Researcher: The target is a DUF721 domain-containing protein from a Gemmatimonadota bacterium.

Target sequence: MEEYGVLERVEQLGVLQEWPDIVGDSLSQVTKVRGIDNKTLLIEVRSSAWMMELNMLKNDVLDRVNERFEDIIFERIVFVLAETT

Starting nanobody, numbered sequentially like the target: DVQLVESGGGLVQPGGSLRLSCAASGRTISSYAMGWFRQAPGKEREFVVAIKPDGSTDDAVSLEGRFTISRDNAKNTVYLQINSLRPEDTAVYYCASSMGRSSRHVRPLLLYDYWGQGTLVTVSS

Predicted complex (target, then binder):
Amino acid sequence: MEEYGVLERVEQLGVLQEWPDIVGDSLSQVTKVRGIDNKTLLIEVRSSAWMMELNMLKNDVLDRVNERFEDIIFERIVFVLAETT
Amino acid sequence: DVQLVESGGGLVQPGGSLRLSCAASGRTISSYAMGWFRQAPGKEREFVVAIKPDGSTDDAVSLEGRFTISRDNAKNTVYLQINSLRPEDTAVYYCASSMGRSSRHVRPLLLYDYWGQGTLVTVSS
């Protein structure tokens, strides 16, 4: 019971460390993990040129993340533009 | 360690046909989306055709069905049959494999992480 919640949190933090290995070189060149809020994965996108395509592919990306852990550790992805602050 | 090696390129005459091969190692191709892309001189790499794990295919409409993908799971090899060749088909043809086993979309370059070295197809003009 509580052990499943701890395991899921550890797996979610693994996403921060292993992003390129999880989503592959192509996606990791234009994205990086910004943060995690519960079951929402916040992903920073390098430039506005990529935002439309990535939003169309958000479920493909989510599938890759959850496939790595063979579990639904995230329920949604939000893409945000990289900030200069 | 995934490797894709294309072969079968060469010089052909307009109206001819050619079959390209892509031998894969380091993964079982039936579990991933496999695709063919091409890059003509001075142009960006463009989608040609792909095959999903379930065997269904998706081909670029602009190519008018002249390009057919197939695979031989026993040989772990993907093929591209090119018919009615035209001078504008002259390009380097690349085999590609997706990173994950998801097959929702197969046309975007962003979804492919393993690429072969390419094989040149030249259609004389």

Modeller: All structures and mutation effects here are computed predictions, not measurements.

Researcher: What does Ser102Arg do in the nanobody's CDR3 loop?

Modeller: It gives a predicted gain and becomes the baseline. Serine hydrogen-bonds to target Asp63, whereas arginine forms a salt bridge with it, which may explain the benefit. Elsewhere, binder Ser98 gains a hydrogen bond to target Arg64, and binder Asp113 loses one to target Ser26.

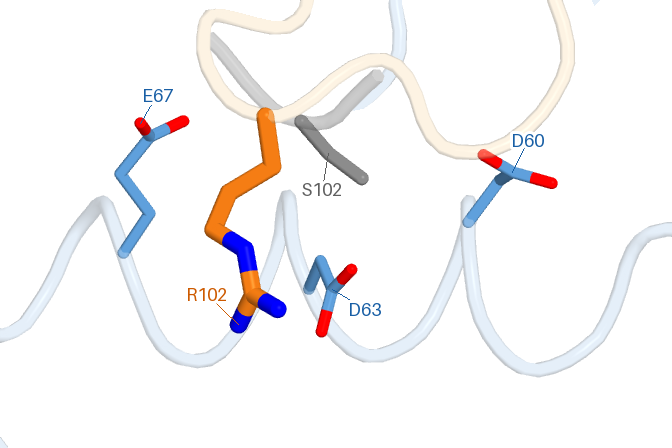
Ser102Arg near Asp60, Asp63 and Glu67, with the old side chain gray, the new one orange and target residues blue. Throughout, dashed lines are the polar contacts of just the one model drawn; the description keeps to bonds found in a majority of the models.

Researcher: And Arg101Asn next door?

Modeller: That is a predicted loss. Arg101 lies against target Glu67, and with asparagine the nanobody has no reliable placement. A shorter, neutral side chain probably suits that acidic neighbour less well.

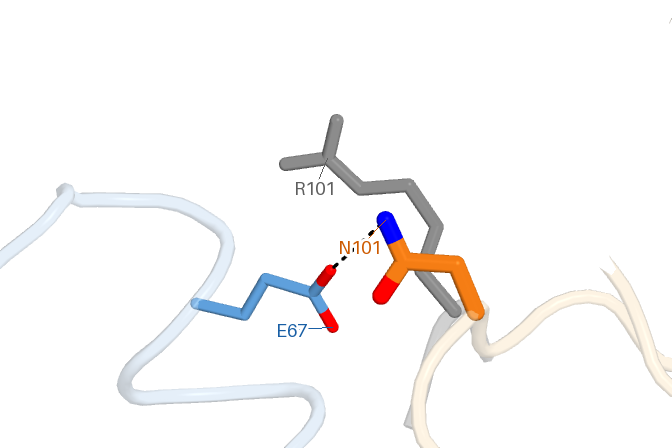
Arg101Asn beside target Glu67.

Researcher: How about Leu110Tyr, further along CDR3?

Modeller: The predicted loss is large. Leucine nestles against target Leu27, Trp50 and Glu53, while the tyrosine candidate cannot be positioned with confidence. This largely hydrophobic patch may not accommodate a bulky ring with a hydroxyl.

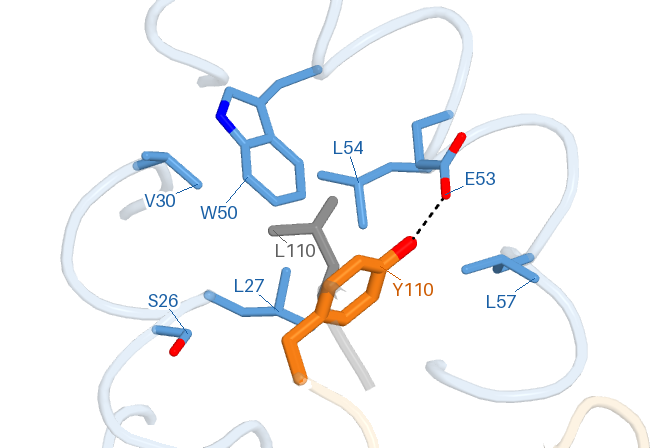
Leu110Tyr among target Leu27, Trp50, Glu53 and Leu54.

Researcher: What happens with Arg104Tyr?

Modeller: A loss is predicted. Arg104 contacts target Asn59 and Asp60 and forms a salt bridge with Asp63. Tyrosine cannot supply that charge, but its binding geometry is too uncertain to establish the cause.

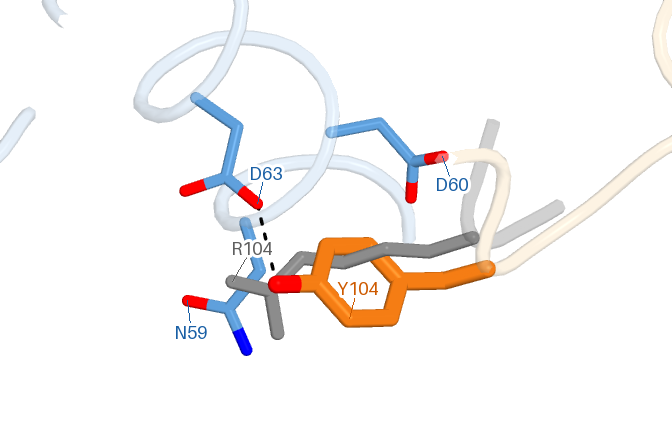
Arg104Tyr with target Asn59, Asp60 and Asp63.

Researcher: What about Asp113Ala, near the end of CDR3?

Modeller: This brings a predicted gain, so the baseline now carries Arg102 and Ala113. Aspartate has a salt bridge to target Arg64 and hydrogen bonds to the target backbone at Asp25 and Ser26; alanine only grazes Val23, Gly24 and Asp25. Binder Met99, however, now reaches target Val23 and Val61 and makes a backbone hydrogen bond with Arg64. That new fit may outweigh the lost bonds and the contacts shed by binder Ser98, Arg102 and His105.

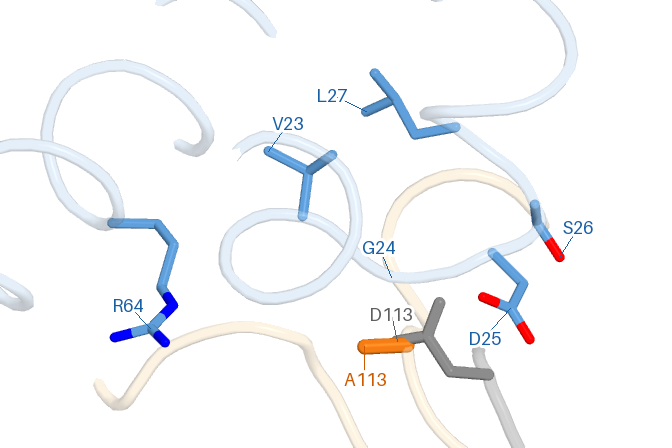
Asp113Ala near target Gly24, Asp25, Ser26 and Arg64.

Researcher: Suppose we combine Arg104Thr/Leu110Ile.

Modeller: Together they give a large predicted loss, with no dependable complex. In the baseline, Arg104 pairs with target Asp60 and Asp63, and Leu110 fits among target Ser26, Leu27, Val30, Trp50, Glu53 and Leu54. Threonine removes a charge and isoleucine branches closer to the backbone, but their effects cannot be separated.

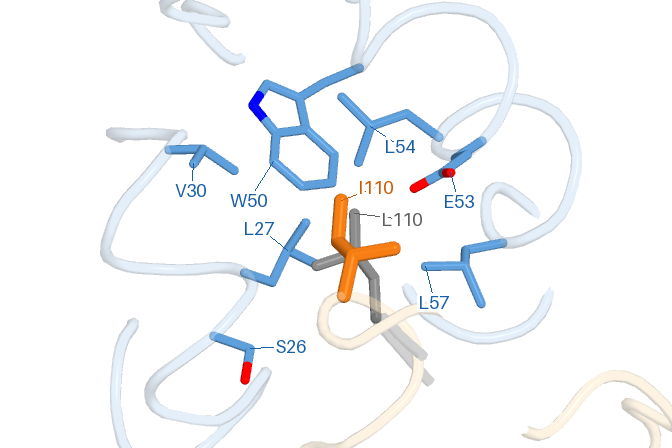
Leu110Ile among target Leu27, Val30, Trp50 and Leu54.

Researcher: And Gly100Asn/Ser103Tyr, both in CDR3?

Modeller: The predicted loss is again large, and the placement unresolved. Gly100 only brushes target Arg64 and Glu67, as Ser103 does Asp60, so lost contacts explain little. Either larger residue might crowd the loop or change its bend.

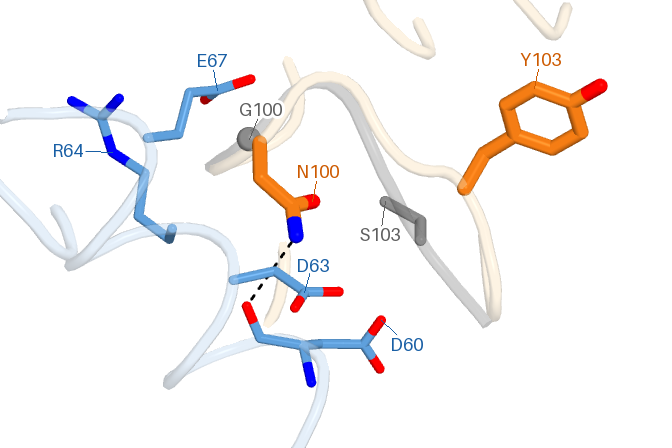
Gly100Asn/Ser103Tyr near target Asp60, Asp63, Arg64 and Glu67.

Researcher: Where does His105Pro leave things?

Modeller: With a large predicted loss. Histidine rests on target Met56, and the proline candidate finds no convincing fit. Proline restricts the backbone and removes its amide hydrogen, which could distort the loop.

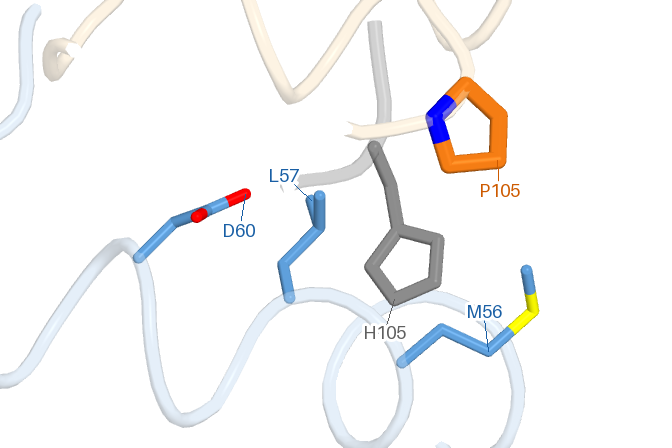
His105Pro beside target Met56, Leu57 and Asp60.

Researcher: How does Ser103Pro/Arg104Tyr fare?

Modeller: It comes out as a predicted loss. Proline, like serine, only skims target Asp60. Tyrosine keeps contact with target Asn59 and Asp60 and hydrogen-bonds to Asp63, but the salt bridges disappear, as does binder Arg101's packing against target Glu67. Tyr104 was also unfavorable alone on an earlier baseline, so proline need not be responsible.

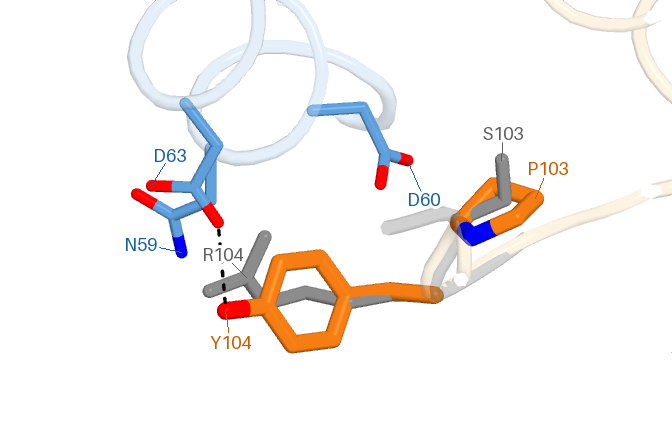
Ser103Pro/Arg104Tyr facing target Asn59, Asp60 and Asp63.

Researcher: What about Arg104Ser?

Modeller: The prediction is essentially unchanged, and the baseline keeps Arg104. Serine gives up the salt bridges to target Asp60 and Asp63 but hydrogen-bonds to Asp60. Binder Arg102 meanwhile reaches target Asn59 and forms its own salt bridge with Asp60. A small residue may let this neighbour compensate, so charge at 104 is not essential in this setting.

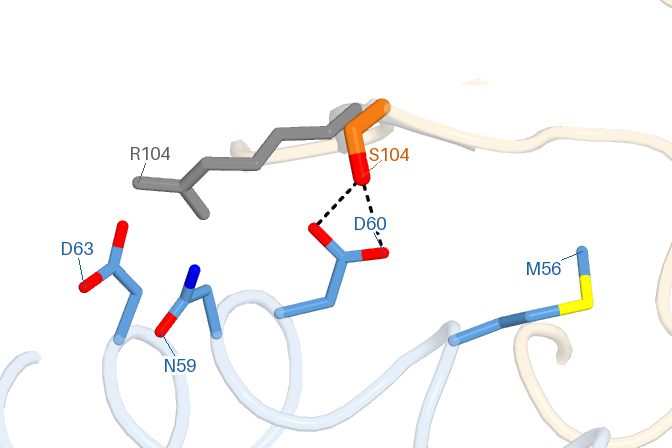
Arg104Ser near target Asn59, Asp60 and Asp63.

Researcher: And Tyr112Asp, late in CDR3?

Modeller: A large loss is predicted, with no trustworthy placement. Tyrosine has only slight contact with target Ser26, which does not explain the result. Its ring may support the loop, or a new negative charge may sit poorly near an acidic target.

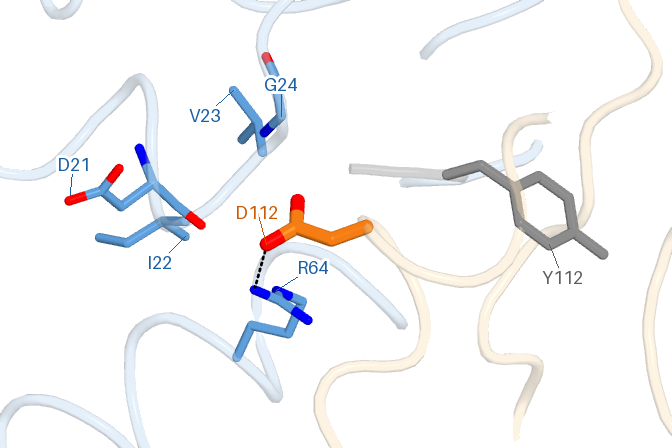
Tyr112Asp with target Asp21, Val23, Gly24 and Arg64.

Researcher: What does Leu110Pro do?

Modeller: It causes a large predicted loss and leaves the complex uncertain. Leucine fills the patch around target Leu27, Val30, Trp50 and Leu54 and makes a backbone hydrogen bond with Glu53. Proline has less reach and cannot donate such a bond. Taken with tyrosine, this suggests that leucine's particular shape matters.

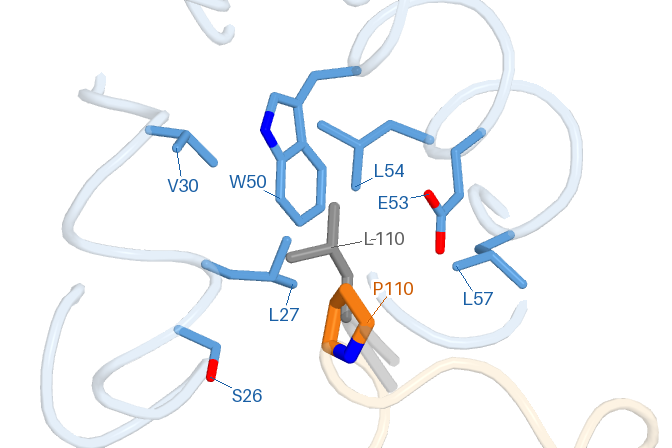
Leu110Pro among target Leu27, Val30, Trp50, Glu53 and Leu54.

Researcher: What if Arg102Ser restores the original residue?

Modeller: That yields a predicted gain and is carried forward. Arginine's salt bridge to target Asp63 gives way to serine's close contact and hydrogen bonds with both Asp60 and Asp63. Arginine was favored while the binder had Asp113, so the preference here seems to depend on how the rest of the loop sits.

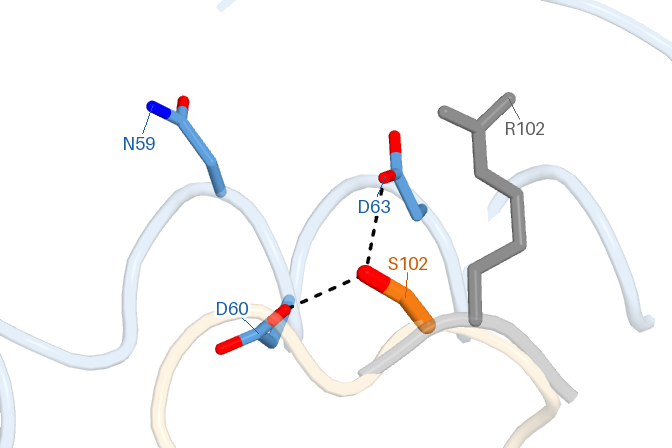
Arg102Ser near target Asn59, Asp60 and Asp63.

Researcher: How about Ser31Thr/Leu109Phe, in CDR1 and CDR3?

Modeller: The pair gives a predicted gain, and both join Ala113 in the baseline. Neither residue at 31 has lasting contact with the target. Leu109 merely grazes target Ser26 and Glu53, whereas phenylalanine lies against Ser26 and makes a backbone hydrogen bond with Glu53. The broader ring may seat the loop better, though neither mutation is isolated.

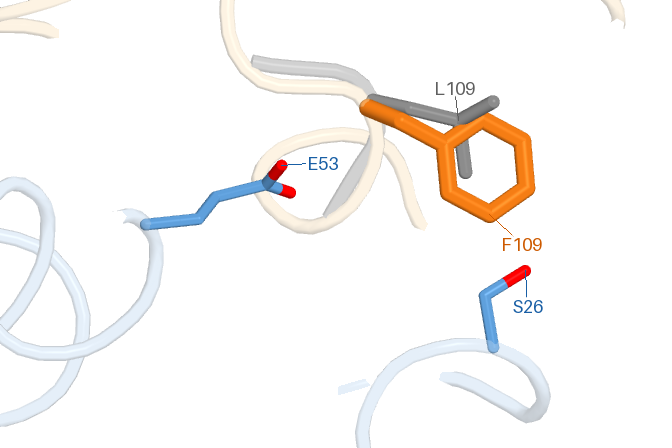
Leu109Phe beside target Ser26 and Glu53.

Researcher: And Pro108Lys/Phe109Leu?

Modeller: That combination is a large predicted loss. Lysine retains proline's contacts with target Glu53 and Leu57, but leucine has little hold on Ser26 and Glu53. Binder His105 gains contact with target Leu57, while binder Ser102 and Ser103 lose hydrogen bonds to Asp63 and Asp60, respectively, and binder Arg104 leaves Asn59. The loop seems to shift, and either mutation could contribute.

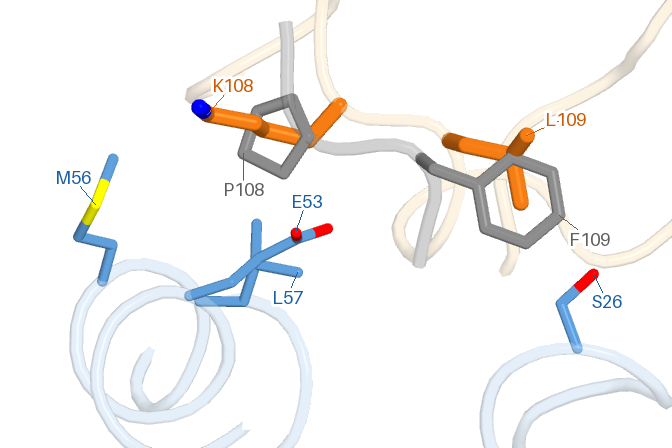
Pro108Lys/Phe109Leu near target Ser26, Glu53, Met56 and Leu57.

Researcher: What happens with Phe109Ser?

Modeller: The model predicts a large loss and cannot settle on a placement. Serine offers little surface to replace the ring against target Ser26, and the backbone bond to Glu53 may depend on that support. This fits leucine's weaker contact too.

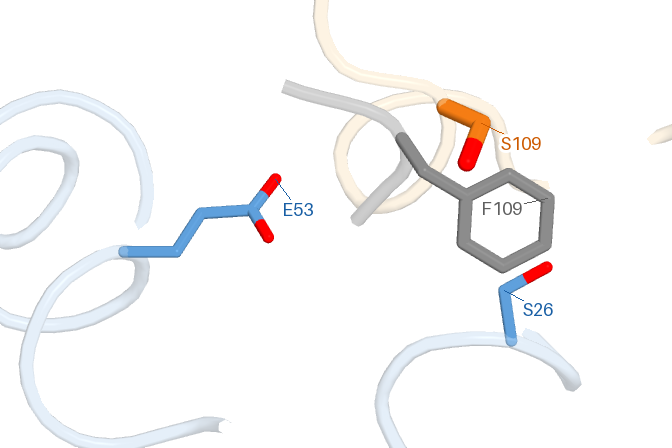
Phe109Ser beside target Ser26 and Glu53.

Researcher: And Pro108Lys by itself?

Modeller: Alone, it also produces a large predicted loss. Lysine keeps target Glu53 and Leu57 and adds Met56, while binder His105 gains contacts with Leu57 and Asp60. Yet binder Ser102 and Ser103 again lose their hydrogen bonds to target Asp63 and Asp60. Proline's rigidity probably positions that stretch, which extra contacts do not make up for.

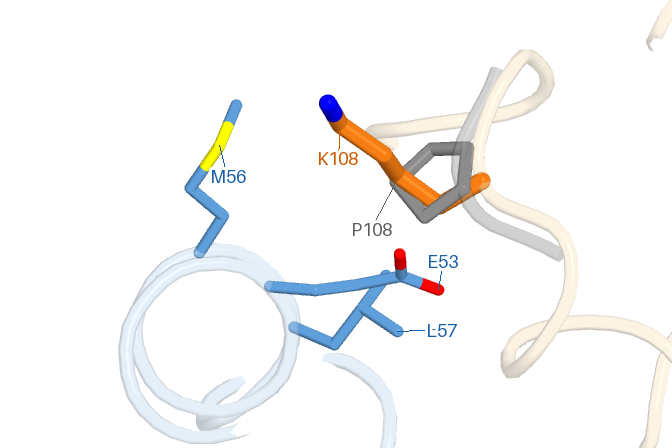
Pro108Lys near target Glu53, Met56 and Leu57.

Researcher: How does Arg104Gln compare?

Modeller: It registers a predicted loss. Glutamine keeps just the backbone hydrogen bond with target Asp60, losing the salt bridges and the contact with Asn59. Binder Arg101 also stops resting against target Glu67. Unlike the earlier Ser104 candidate, this one has no Arg102 that might compensate.

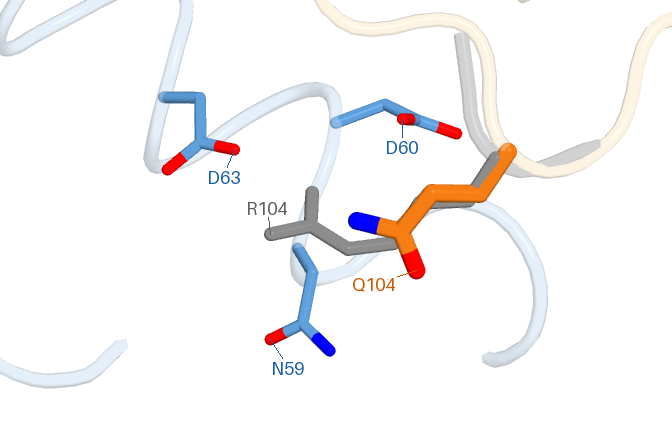
Arg104Gln with target Asn59, Asp60 and Asp63.

Researcher: What about Ser103Phe/Ala113Tyr?

Modeller: The result is a large predicted loss. Phenylalanine loses serine's backbone hydrogen bond with target Asp60. Tyrosine spreads across target Asp21 to Gly24, where alanine makes only glancing contact, and hydrogen-bonds to Asp21's backbone. Binder Ser102 and His105 gain other contacts, but Met99, Arg101 and Ser102 lose interactions with target Val61, Glu67 and Asp60, respectively. Either bulky ring could be displacing the loop.

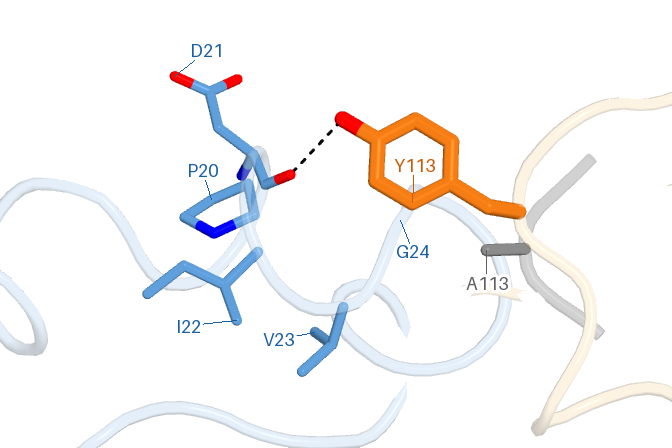
Ala113Tyr beside target Asp21, Ile22, Val23 and Gly24.

Researcher: Which design comes out best overall?

Modeller: The one carrying Ser31Thr/Leu109Phe/Asp113Ala, with Ser102 as at the start. It shows a large predicted gain over the starting nanobody and a confidently modelled interface.

Its sequence is: DVQLVESGGGLVQPGGSLRLSCAASGRTISTYAMGWFRQAPGKEREFVVAIKPDGSTDDAVSLEGRFTISRDNAKNTVYLQINSLRPEDTAVYYCASSMGRSSRHVRPFLLYAYWGQGTLVTVSS

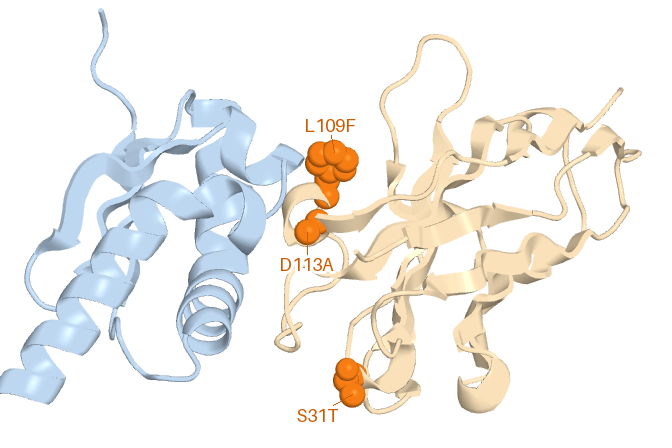
The final complex, with the target pale blue, the binder pale orange and side chains that differ from the start as orange spheres.

Researcher: So what does this target want from a binder?

Modeller: The predictions favor a CDR3 loop that covers both hydrophobic and acidic parts of the target's helices. On the hydrophobic side, binder Leu110 fits among target Leu27, Val30, Trp50 and Leu54, with Phe109 against Ser26 and a rigid Pro108 against Leu57. Binder Leu111 also covers target Leu57, His105 meets Met56, and Met99 reaches Val23 and Val61.

On the acidic side, they favor binder Arg101 at target Glu67, with Ser102, Ser103 and Arg104 supplying hydrogen bonds and positive charge around Asp60 and Asp63. Serine at 104 is tolerated with arginine at 102. A small alanine is preferred to aspartate at 113.

They disfavor replacing Leu110 or Pro108, shrinking Phe109, and introducing Asn101, Tyr104, Gln104, Pro105 or Asp112. Bulky rings at 103 and 113 are suspect, though seen only alongside other mutations. Added contacts are not favored when they cost the loop its fit elsewhere.